# Antibody swaps against a Paenibacillus DUF2642 protein

The binder covers a surface made mostly of β-strands on a DUF2642 domain-containing protein from Paenibacillus, where hydrophobic and aromatic side chains lie beside charged ones. All structures and binding effects here are a model's predictions, with no experiment behind them.

Target sequence: MNQPYAVQPQPIFEVQPFVVQALQSLLGQTLVLETPRGSVSGALKDVKPDHVVVHGTDGNLYFVAVCHIIWIMPVK

Starting antibody Fv: VH: EVQLVQSGAEVKKPGASVKVSCKASGYTFTDYMMHWVRQAPGQGLEWIGYIVPEYDHTTYARKFQGRVTMTADTSTSTVYMELSSLRSEDTAVYYCARSNIFPPRGIEYWGQGTLVTVSS VL: DVQVTQSPSSLSASVGDRVTITCRSSQSIDADNGDTTLSWYLHKPGKAPQLLIYEISNRASGVPDRFSGSGSGTDFTLTISSLQPEDFATYYCQQESFSSSTFGQGTKVEIK

Structure prediction before any mutation:
């Protein structure tokens, strides 16, 4: 009767220190970051105090300022 | 003090390849990225691409895509640029140059340049 | 690809003159964007290029106060308020982003 459910993505609305902590827990995983300029999809390569580094699915390296992250969606 | 020391001048025939080295010192090699920029005689500066050793990432200018390969050896703090299928138009001085990874703050430290001459 | 075009291609000036060089980008460079920017360089024959201005208006370390950068959108300017003998050189603007970079064609500043 007890089935585990898949991990549900949760938007992170309160950014800054908790966003950095959430991102650190996702190091090495694929995610989607929503920004005012659109979505960035790829592997999370690094988390710095003021930005993150994503190796995009398109082959580009993206540097996303933490203050521009609207929400984070972990992806398998 | 930051230093970028490049390999010596090369003379090549059309169709050959050249591999230029750039040895870095005076800083933590993996904290920065390295550009390659060239200047052909009588021409302006032309960006070729960059490598970010920390993330094992390269980006090349569209004009050079398919002919250029950049690699890094972190154990020797050295970056390499290999340009293949050389033509006479590739005759230029080639520079390696270090910049901050993020935010972009221009290219502050440059190697001495390497002359590559492509002639029949 | 973003293209940048400098004006003029060359100019003649005397020591003490105010010199203005412009750079026009084919795409807007938004200061709030953070993923694109514009820099200025000085280049003399036989020497490596020297960074003068980064992020549109910030002087690089050791660059004299007579150099200033300004602009927004697609139009950018390097100003030398009082030209010195060591300032006779070729000047380049550079647009850069994480996916590409382009130098302008250069502006040669010659002694009058």
């Amino acid at each position: 009767m007890n089935q585990p459910y898949a991990v549900q993505p949760q938007p992170i609305f309160e950014v800054q220190p908790f966003v950095v902590q959430a991102l650190q827990s996702l190091l090495g995983q694929t995610l989607v970051l929503e920004t005012p300029r659109g979505s960035v999809s790829g592997a999370l390569k690094d988390v710095k105090p003021d930005h993150v580094v994503v190796h995009g699915t398109d082959g580009n390296l993206y540097f996303v300022a933490v203050c521009h992250i609207i929400w984070i969606m972990p992806v398998k | 003090e930051v230093q970028l020391v490049q390999s010596g001048a090369e003379v090549k025939k059309p169709g050959a390849s050249v591999k230029v080295s750039c040895k870095a010192s005076g800083y933590t090699f993996t904290d920065y990225m390295m550009h390659w920029v060239r200047q052909a005689p009588g021409q302006g500066l032309e960006w070729i691409g960059y490598i970010v050793p920390e993330y094992d990432h390269t980006t090349y200018a569209r004009k050079f895509q398919g002919r250029v390969t950049m690699t890094a050896d972190t154990s020797t703090s050295t970056v390499y640029m290999e340009l293949s299928s050389l033509r006479s138009e590739d005759t230029a001085v080639y520079y390696c140059a270090r910049s901050n990874i993020f935010p972009p703050r221009g290219i502050e430290y440059w190697g001495q340049g390497t002359l590559v001459t492509v002639s029949s | 690809d973003v293209q940048v075009t400098q004006s003029p291609s060359s100019l003649s000036a005397s020591v003490g003159d105010r010199v203005t060089i412009t750079c026009r980008s084919s795409q807007s460079i938004d200061a709030d964007n953070g993923d694109t920017t514009l820099s200025w360089y000085l280049h003399k024959p036989g020497k490596a290029p020297q960074l003068l201005i980064y992020e549109i208006s910030n002087r690089a370390s050791g660059v004299p106060d007579r150099f200033s950068g300004s602009g927004s959108g697609t139009d950018f300017t390097l100003t030398i308020s009082s030209l010195q003998p060591e300032d006779f050189a070729t000047y380049y603007c550079q647009q850069e982003s994480f996916s590409s970079s382009t130098f302008g064609q250069g502006t040669k500043v010659e002694i009058k």

Binder residues carry H: for the heavy chain or L: for the light chain, and target residues have no prefix. Numbering runs sequentially along each chain. Each swap is made in, and compared with, the parent, meaning the best design so far.

At the start, the heavy chain lies over the strands around Leu61 and Phe63. CDR-L3 also reaches Phe63, while CDR-L1 meets Arg37 in a target loop.

## Trial 1: H:His57 to Pro

H:His57, in CDR-H2, rests against Asn60 and Leu61. With proline, the model suggests, this is probably a far worse binder, and the parent stays. No reliable pose emerges. Proline may distort the loop's backbone as well as removing the ring that covers those residues.

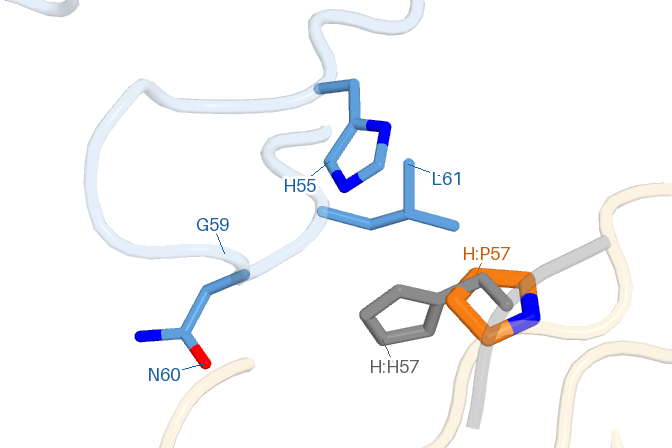
H:His57 to Pro beside Asn60 and Leu61, with the old side chain gray, the new one orange and target residues blue. Dashes in these pictures mark polar contacts in a single prediction; some don't hold up in repeat predictions, and the text doesn't count them.

## Trial 2: H:Phe102 to Tyr

H:Phe102, in CDR-H3, lies against the rings of His51 and Phe63. Tyrosine seems to help predicted binding, and the variant becomes the parent. Its partners are unchanged, so the contacts do not explain the gain. The added hydroxyl may suit the polar edge of this aromatic patch.

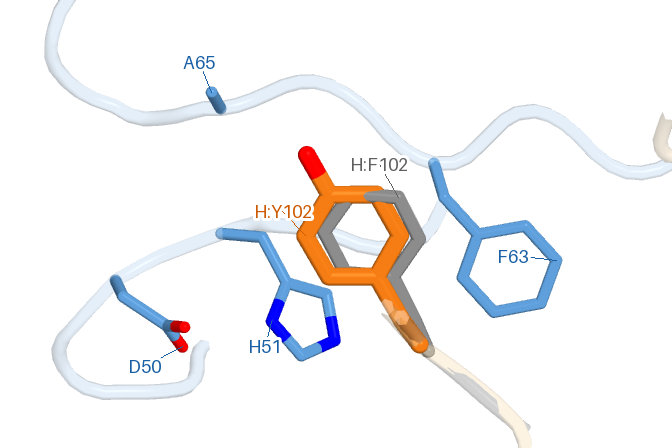
H:Phe102 to Tyr, with Asp50, His51, Phe63 and Ala65.

## Trial 3: H:Tyr102 to Ile

Isoleucine replaces the new tyrosine on His51 and Phe63. The swap severely compromises predicted affinity and is dropped. The model cannot place this variant with confidence. A short, branched side chain is probably a poor substitute for a flat ring against aromatic partners.

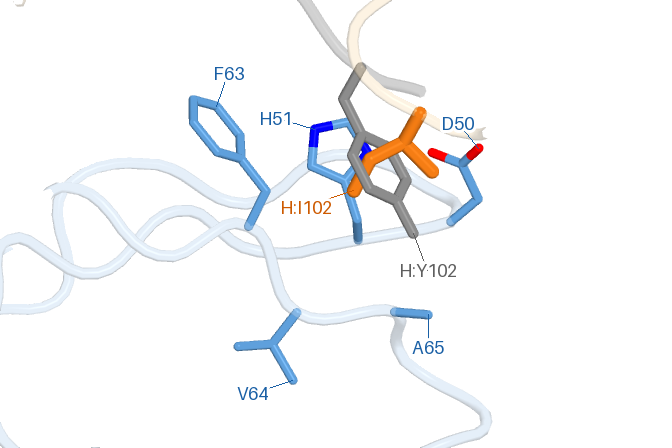
H:Tyr102 to Ile, with His51, Phe63 and nearby residues.

## Trial 4: H:Tyr55 to Arg

H:Tyr55, in CDR-H2, hydrogen-bonds to Asp46 and lies against it, Val53 and Leu61. With arginine, modelled binding is greatly diminished, and the parent stays. There is no dependable pose. Arginine could in principle pair with Asp46, but its flexible, charged side chain probably covers the hydrophobic neighbours poorly.

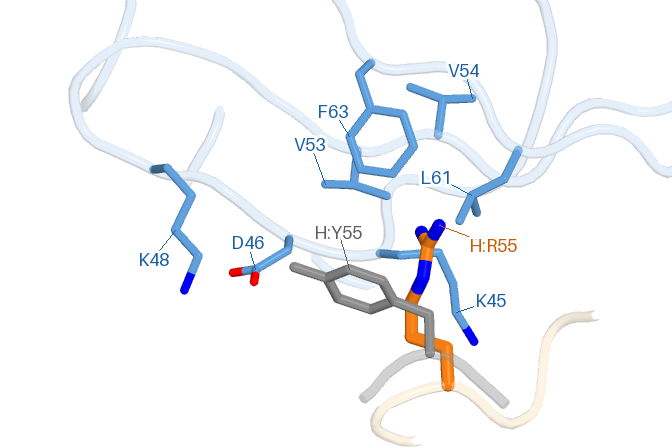
H:Tyr55 to Arg, laid onto the parent's pose, with Asp46, Lys48, Val53 and Leu61.

## Trial 5: H:Tyr55 to Met

Methionine replaces the same tyrosine at Asp46, Val53 and Leu61. The prediction is a far worse binder, so tyrosine stays. The antibody adopts a different pose, with methionine against Phe63. Hydrophobicity without the ring and hydroxyl appears insufficient to hold the original arrangement.

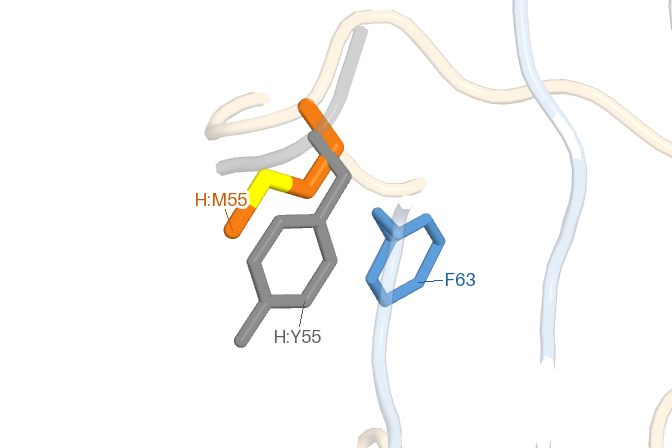
H:Tyr55 to Met beside Phe63, with the parent laid onto the new pose.

## Trial 6: L:Asp32 to Tyr

L:Asp32, in CDR-L1, only grazes His68 on a target helix. Tyrosine seems to matter little for predicted binding and is not kept. It does rest against His68 and hydrogen-bond to it, but a bond at the rim of the interface may offer little over one to water.

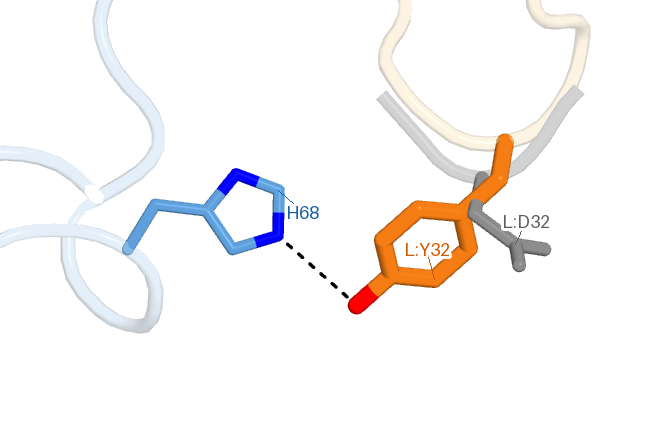
L:Asp32 to Tyr, with His68.

## Trial 7: L:Asn33 to Asp

L:Asn33, in CDR-L1, hydrogen-bonds to Arg37 in the starting design but only brushes it in the parent. The swap to aspartate leaves predicted affinity about the same, and the parent stays. A salt bridge forms with Arg37, though the cost of stripping water from the charges may cancel its benefit.

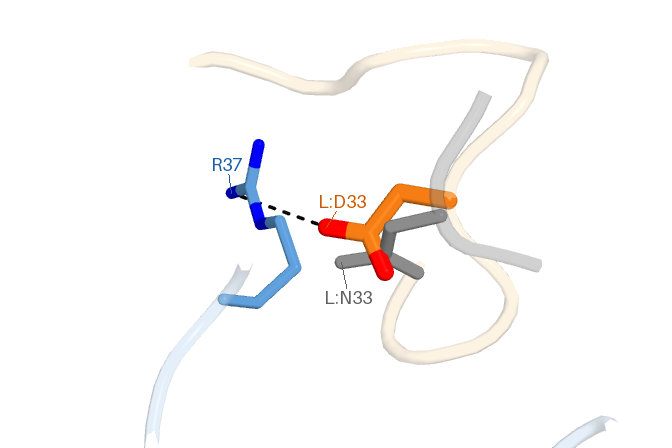
L:Asn33 to Asp beside Arg37, with the parent laid onto the new pose.

## Trial 8: L:Asp30 to Asn

L:Asp30, also in CDR-L1, forms a salt bridge with Arg37. With neutral asparagine, computed binding is roughly preserved, and the swap is not carried forward. The bridge gives way to a faint contact, suggesting that this charge pair contributes little overall.

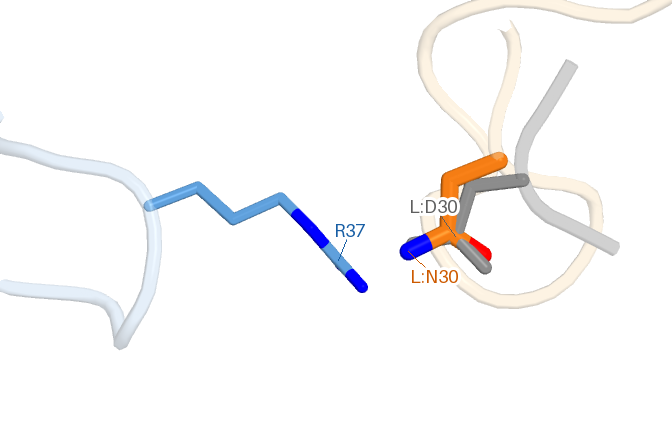
L:Asp30 to Asn, with Arg37.

## Trial 9: H:Tyr55 to His

Histidine puts a smaller ring where H:Tyr55 bonds to Asp46 and covers Val53 and Leu61. The variant is expected to be a far worse binder and is discarded. Its placement on the target is uncertain. Histidine may be too short to reach Asp46 and too polar for the hydrophobic surface beside it.

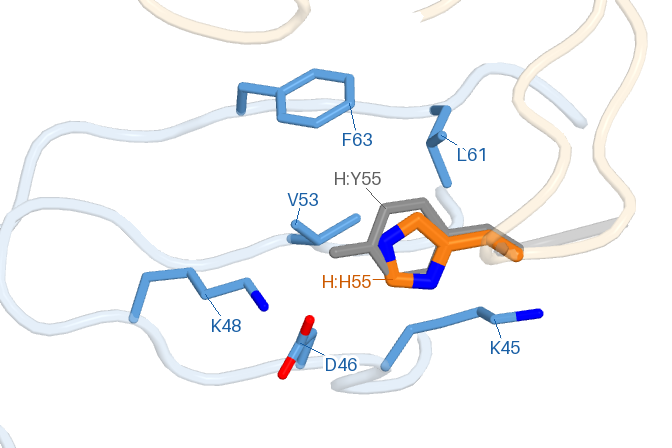
H:Tyr55 to His, with Asp46, Val53, Leu61 and Phe63.

## Trial 10: L:Asn33 to Trp

Tryptophan replaces L:Asn33, which has only a glancing contact with Arg37. In the model this seems to help binding, and the variant becomes the parent. The indole spreads across Thr35, Pro36, Arg37 and His68. Its broad face probably buries loop and helix surface that asparagine and aspartate cannot cover.

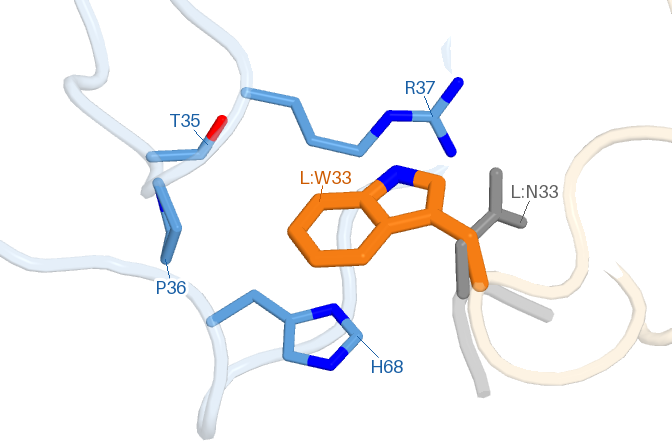
L:Asn33 to Trp, with Thr35, Pro36, Arg37 and His68.

## Trial 11: H:Tyr102 to Met

Methionine takes the place of H:Tyr102 against His51 and Phe63. The swap sharply reduces predicted affinity and is dropped. Methionine keeps those partners and adds Ala65. Elsewhere, H:Val52 meets Phe63 and H:Glu54 gains a salt bridge with Lys48. These contacts do not explain the loss, which may reflect a flexible chain fitting less snugly than a rigid ring.

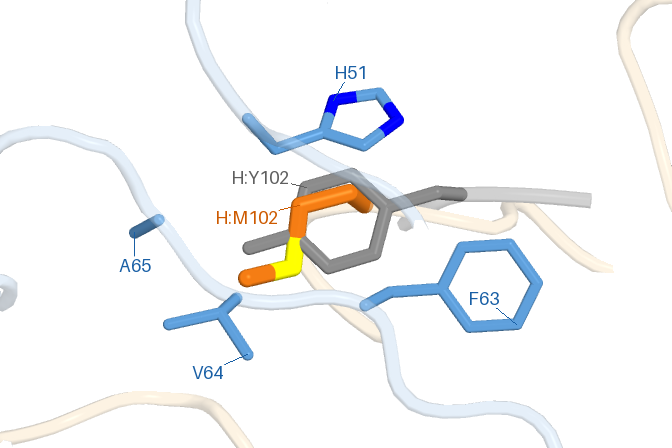
H:Tyr102 to Met, with His51, Phe63, Val64 and Ala65.

## Trial 12: L:Phe98 to Tyr

L:Phe98, in CDR-L3, leans on Phe63. With tyrosine, predicted binding is enhanced, and the swap joins the parent. The ring still meets Phe63, and no new contact accounts for the improvement. Possibly the hydroxyl suits a partly exposed position while the aromatic packing is retained.

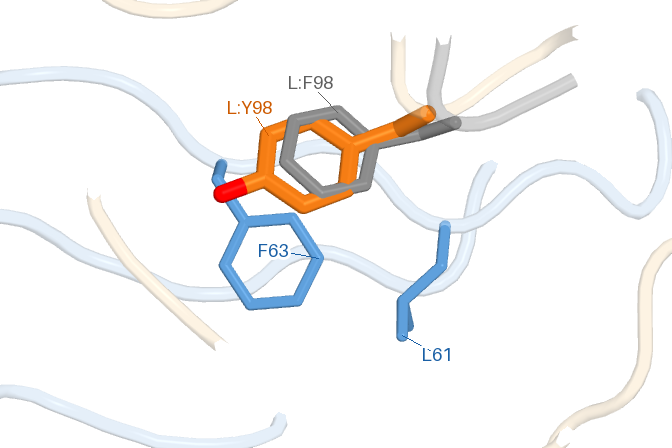
L:Phe98 to Tyr, with Leu61 and Phe63.

## Trial 13: L:Tyr98 to Leu

Leucine replaces that tyrosine against Phe63. The model points to a far worse binder, and the parent stays. Leucine also touches Phe63, so the difference probably lies in the quality of the packing, with a branched aliphatic group unable to reproduce a ring-to-ring fit.

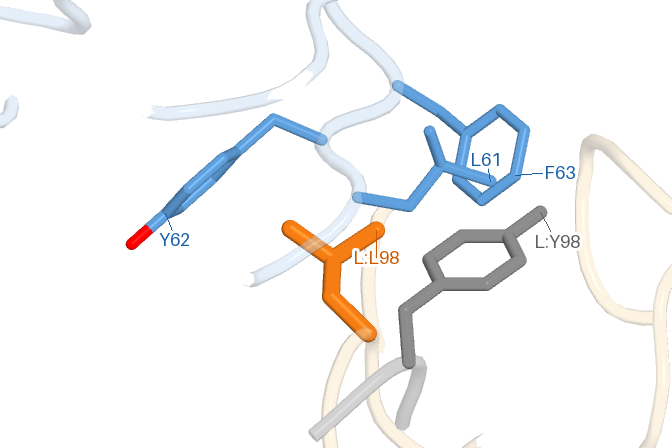
L:Tyr98 to Leu, with Leu61, Tyr62 and Phe63.

## Trial 14: H:Tyr102 to Leu

H:Tyr102, lying on His51 and Phe63, becomes leucine. This seems to hurt predicted binding badly, and tyrosine stays. Leucine meets the same partners, and H:Glu54 again gains a salt bridge with Lys48. Taken with isoleucine and methionine, the result suggests that this site favors an aromatic ring over hydrophobic bulk alone.

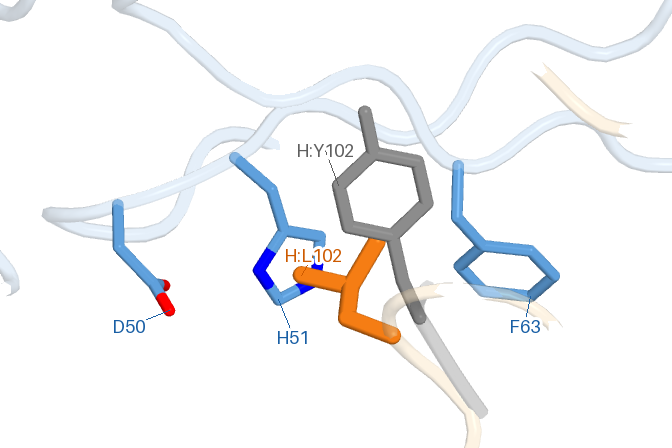
H:Tyr102 to Leu beside Asp50, His51 and Phe63, with the parent laid onto the new pose.

## Trial 15: L:Trp33 to Asp

L:Trp33 covers Thr35, Pro36, Arg37 and His68. The swap to aspartate compromises predicted affinity and is not kept. Aspartate contacts only Arg37, forming a salt bridge, while L:Asp30 loses its own bridge to that residue. The design apparently exchanges one charge pair for another and gives up the indole's coverage.

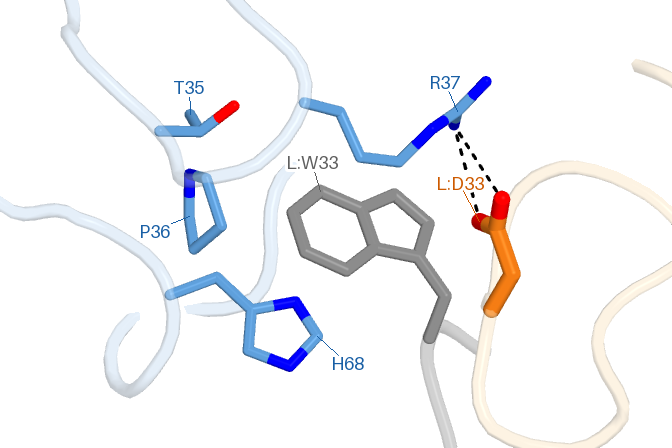
L:Trp33 to Asp, with Thr35, Pro36, Arg37 and His68.

## Trial 16: L:Tyr98 to His

Histidine replaces L:Tyr98 on Phe63. Modelled binding is diminished, and the parent stays. Histidine lies against Tyr62 instead, and H:Tyr55 loses a contact with Phe63 that it makes in the parent. The smaller, more polar ring probably loosens the aromatic cluster around Phe63.

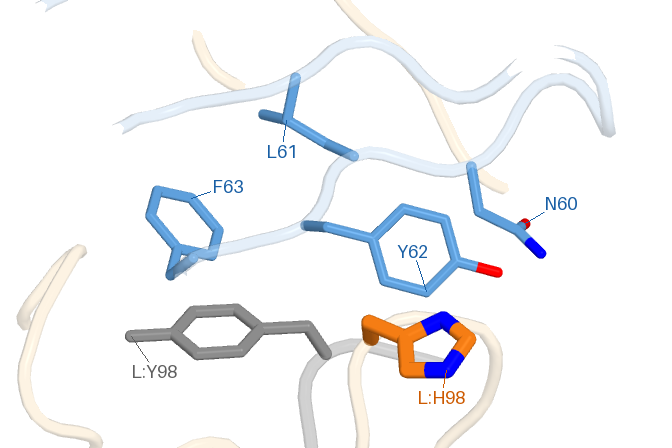
L:Tyr98 to His, with Asn60, Leu61, Tyr62 and Phe63.

## Trial 17: L:Trp33 to Glu

Glutamate replaces the indole that spans Thr35, Pro36, Arg37 and His68. The variant is predicted to be a worse binder and is set aside. Glutamate rests against Arg37 and forms a salt bridge, but misses tryptophan's other partners. Even with a longer reach than aspartate, charge pairing appears not to repay the lost packing.

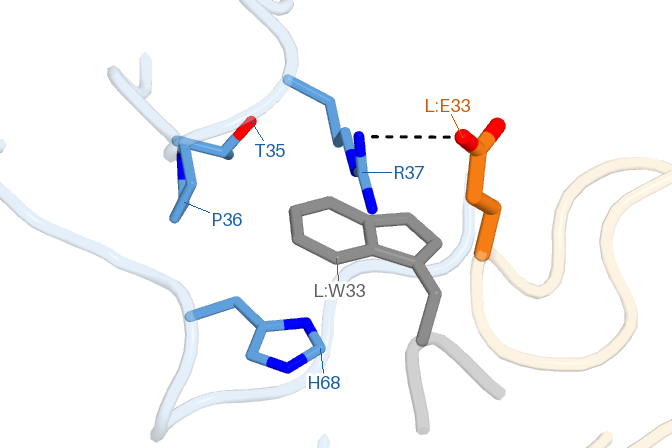
L:Trp33 to Glu, with Thr35, Pro36, Arg37 and His68.

## Trial 18: L:Trp33 to Gln

Glutamine puts a neutral amide where L:Trp33 covers the Arg37 loop and His68. It seems to hurt computed binding, and tryptophan stays. Only the contact with Arg37 remains. Since the amide falls short as the acids do, lost coverage is a likelier cause than negative charge.

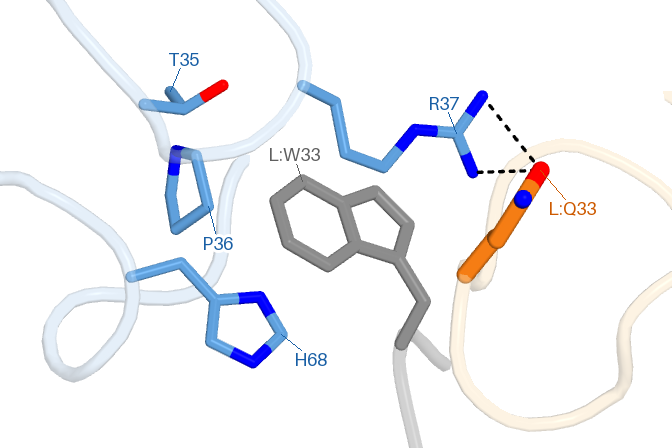
L:Trp33 to Gln, with Thr35, Pro36, Arg37 and His68.

## H:Phe102 to Tyr, L:Asn33 to Trp and L:Phe98 to Tyr together

The best design carries these three swaps. It is predicted to bind far better than the start, and its interface is modelled with confidence.

Final sequence: VH: EVQLVQSGAEVKKPGASVKVSCKASGYTFTDYMMHWVRQAPGQGLEWIGYIVPEYDHTTYARKFQGRVTMTADTSTSTVYMELSSLRSEDTAVYYCARSNIYPPRGIEYWGQGTLVTVSS VL: DVQVTQSPSSLSASVGDRVTITCRSSQSIDADWGDTTLSWYLHKPGKAPQLLIYEISNRASGVPDRFSGSGSGTDFTLTISSLQPEDFATYYCQQESYSSSTFGQGTKVEIK

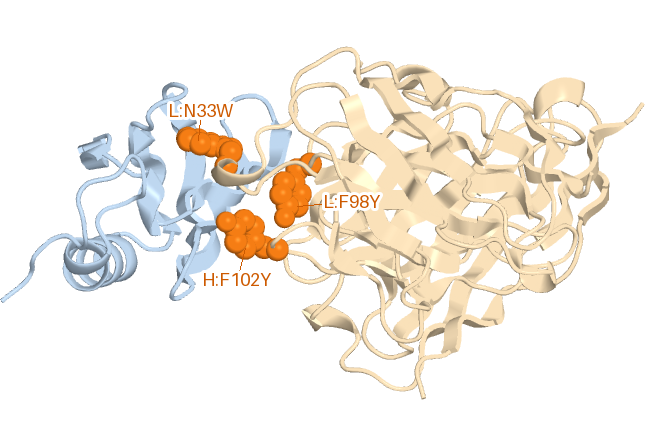
The whole final complex, with the target pale blue, the binder pale orange and the side chains that differ from the start as orange spheres.

## What this target wants from a binder

The predictions favor aromatic rings gathered around Phe63, alongside H:Ile101. Tyrosine is the best residue tried at H:102 and L:98, ahead of phenylalanine. It is also favored at H:55, where it combines a hydrogen bond to Asp46 with packing against Val53, Leu61 and Phe63. At L:33, tryptophan is preferred, probably because it spans the Arg37 loop and His68.

The predictions argue against aliphatic side chains at H:102, leucine or histidine at L:98, proline at H:57, and arginine, methionine or histidine at H:55. Added polar bonds to Arg37 or His68 bring no clear predicted gain, and new salt bridges do not make up for a lost aromatic ring.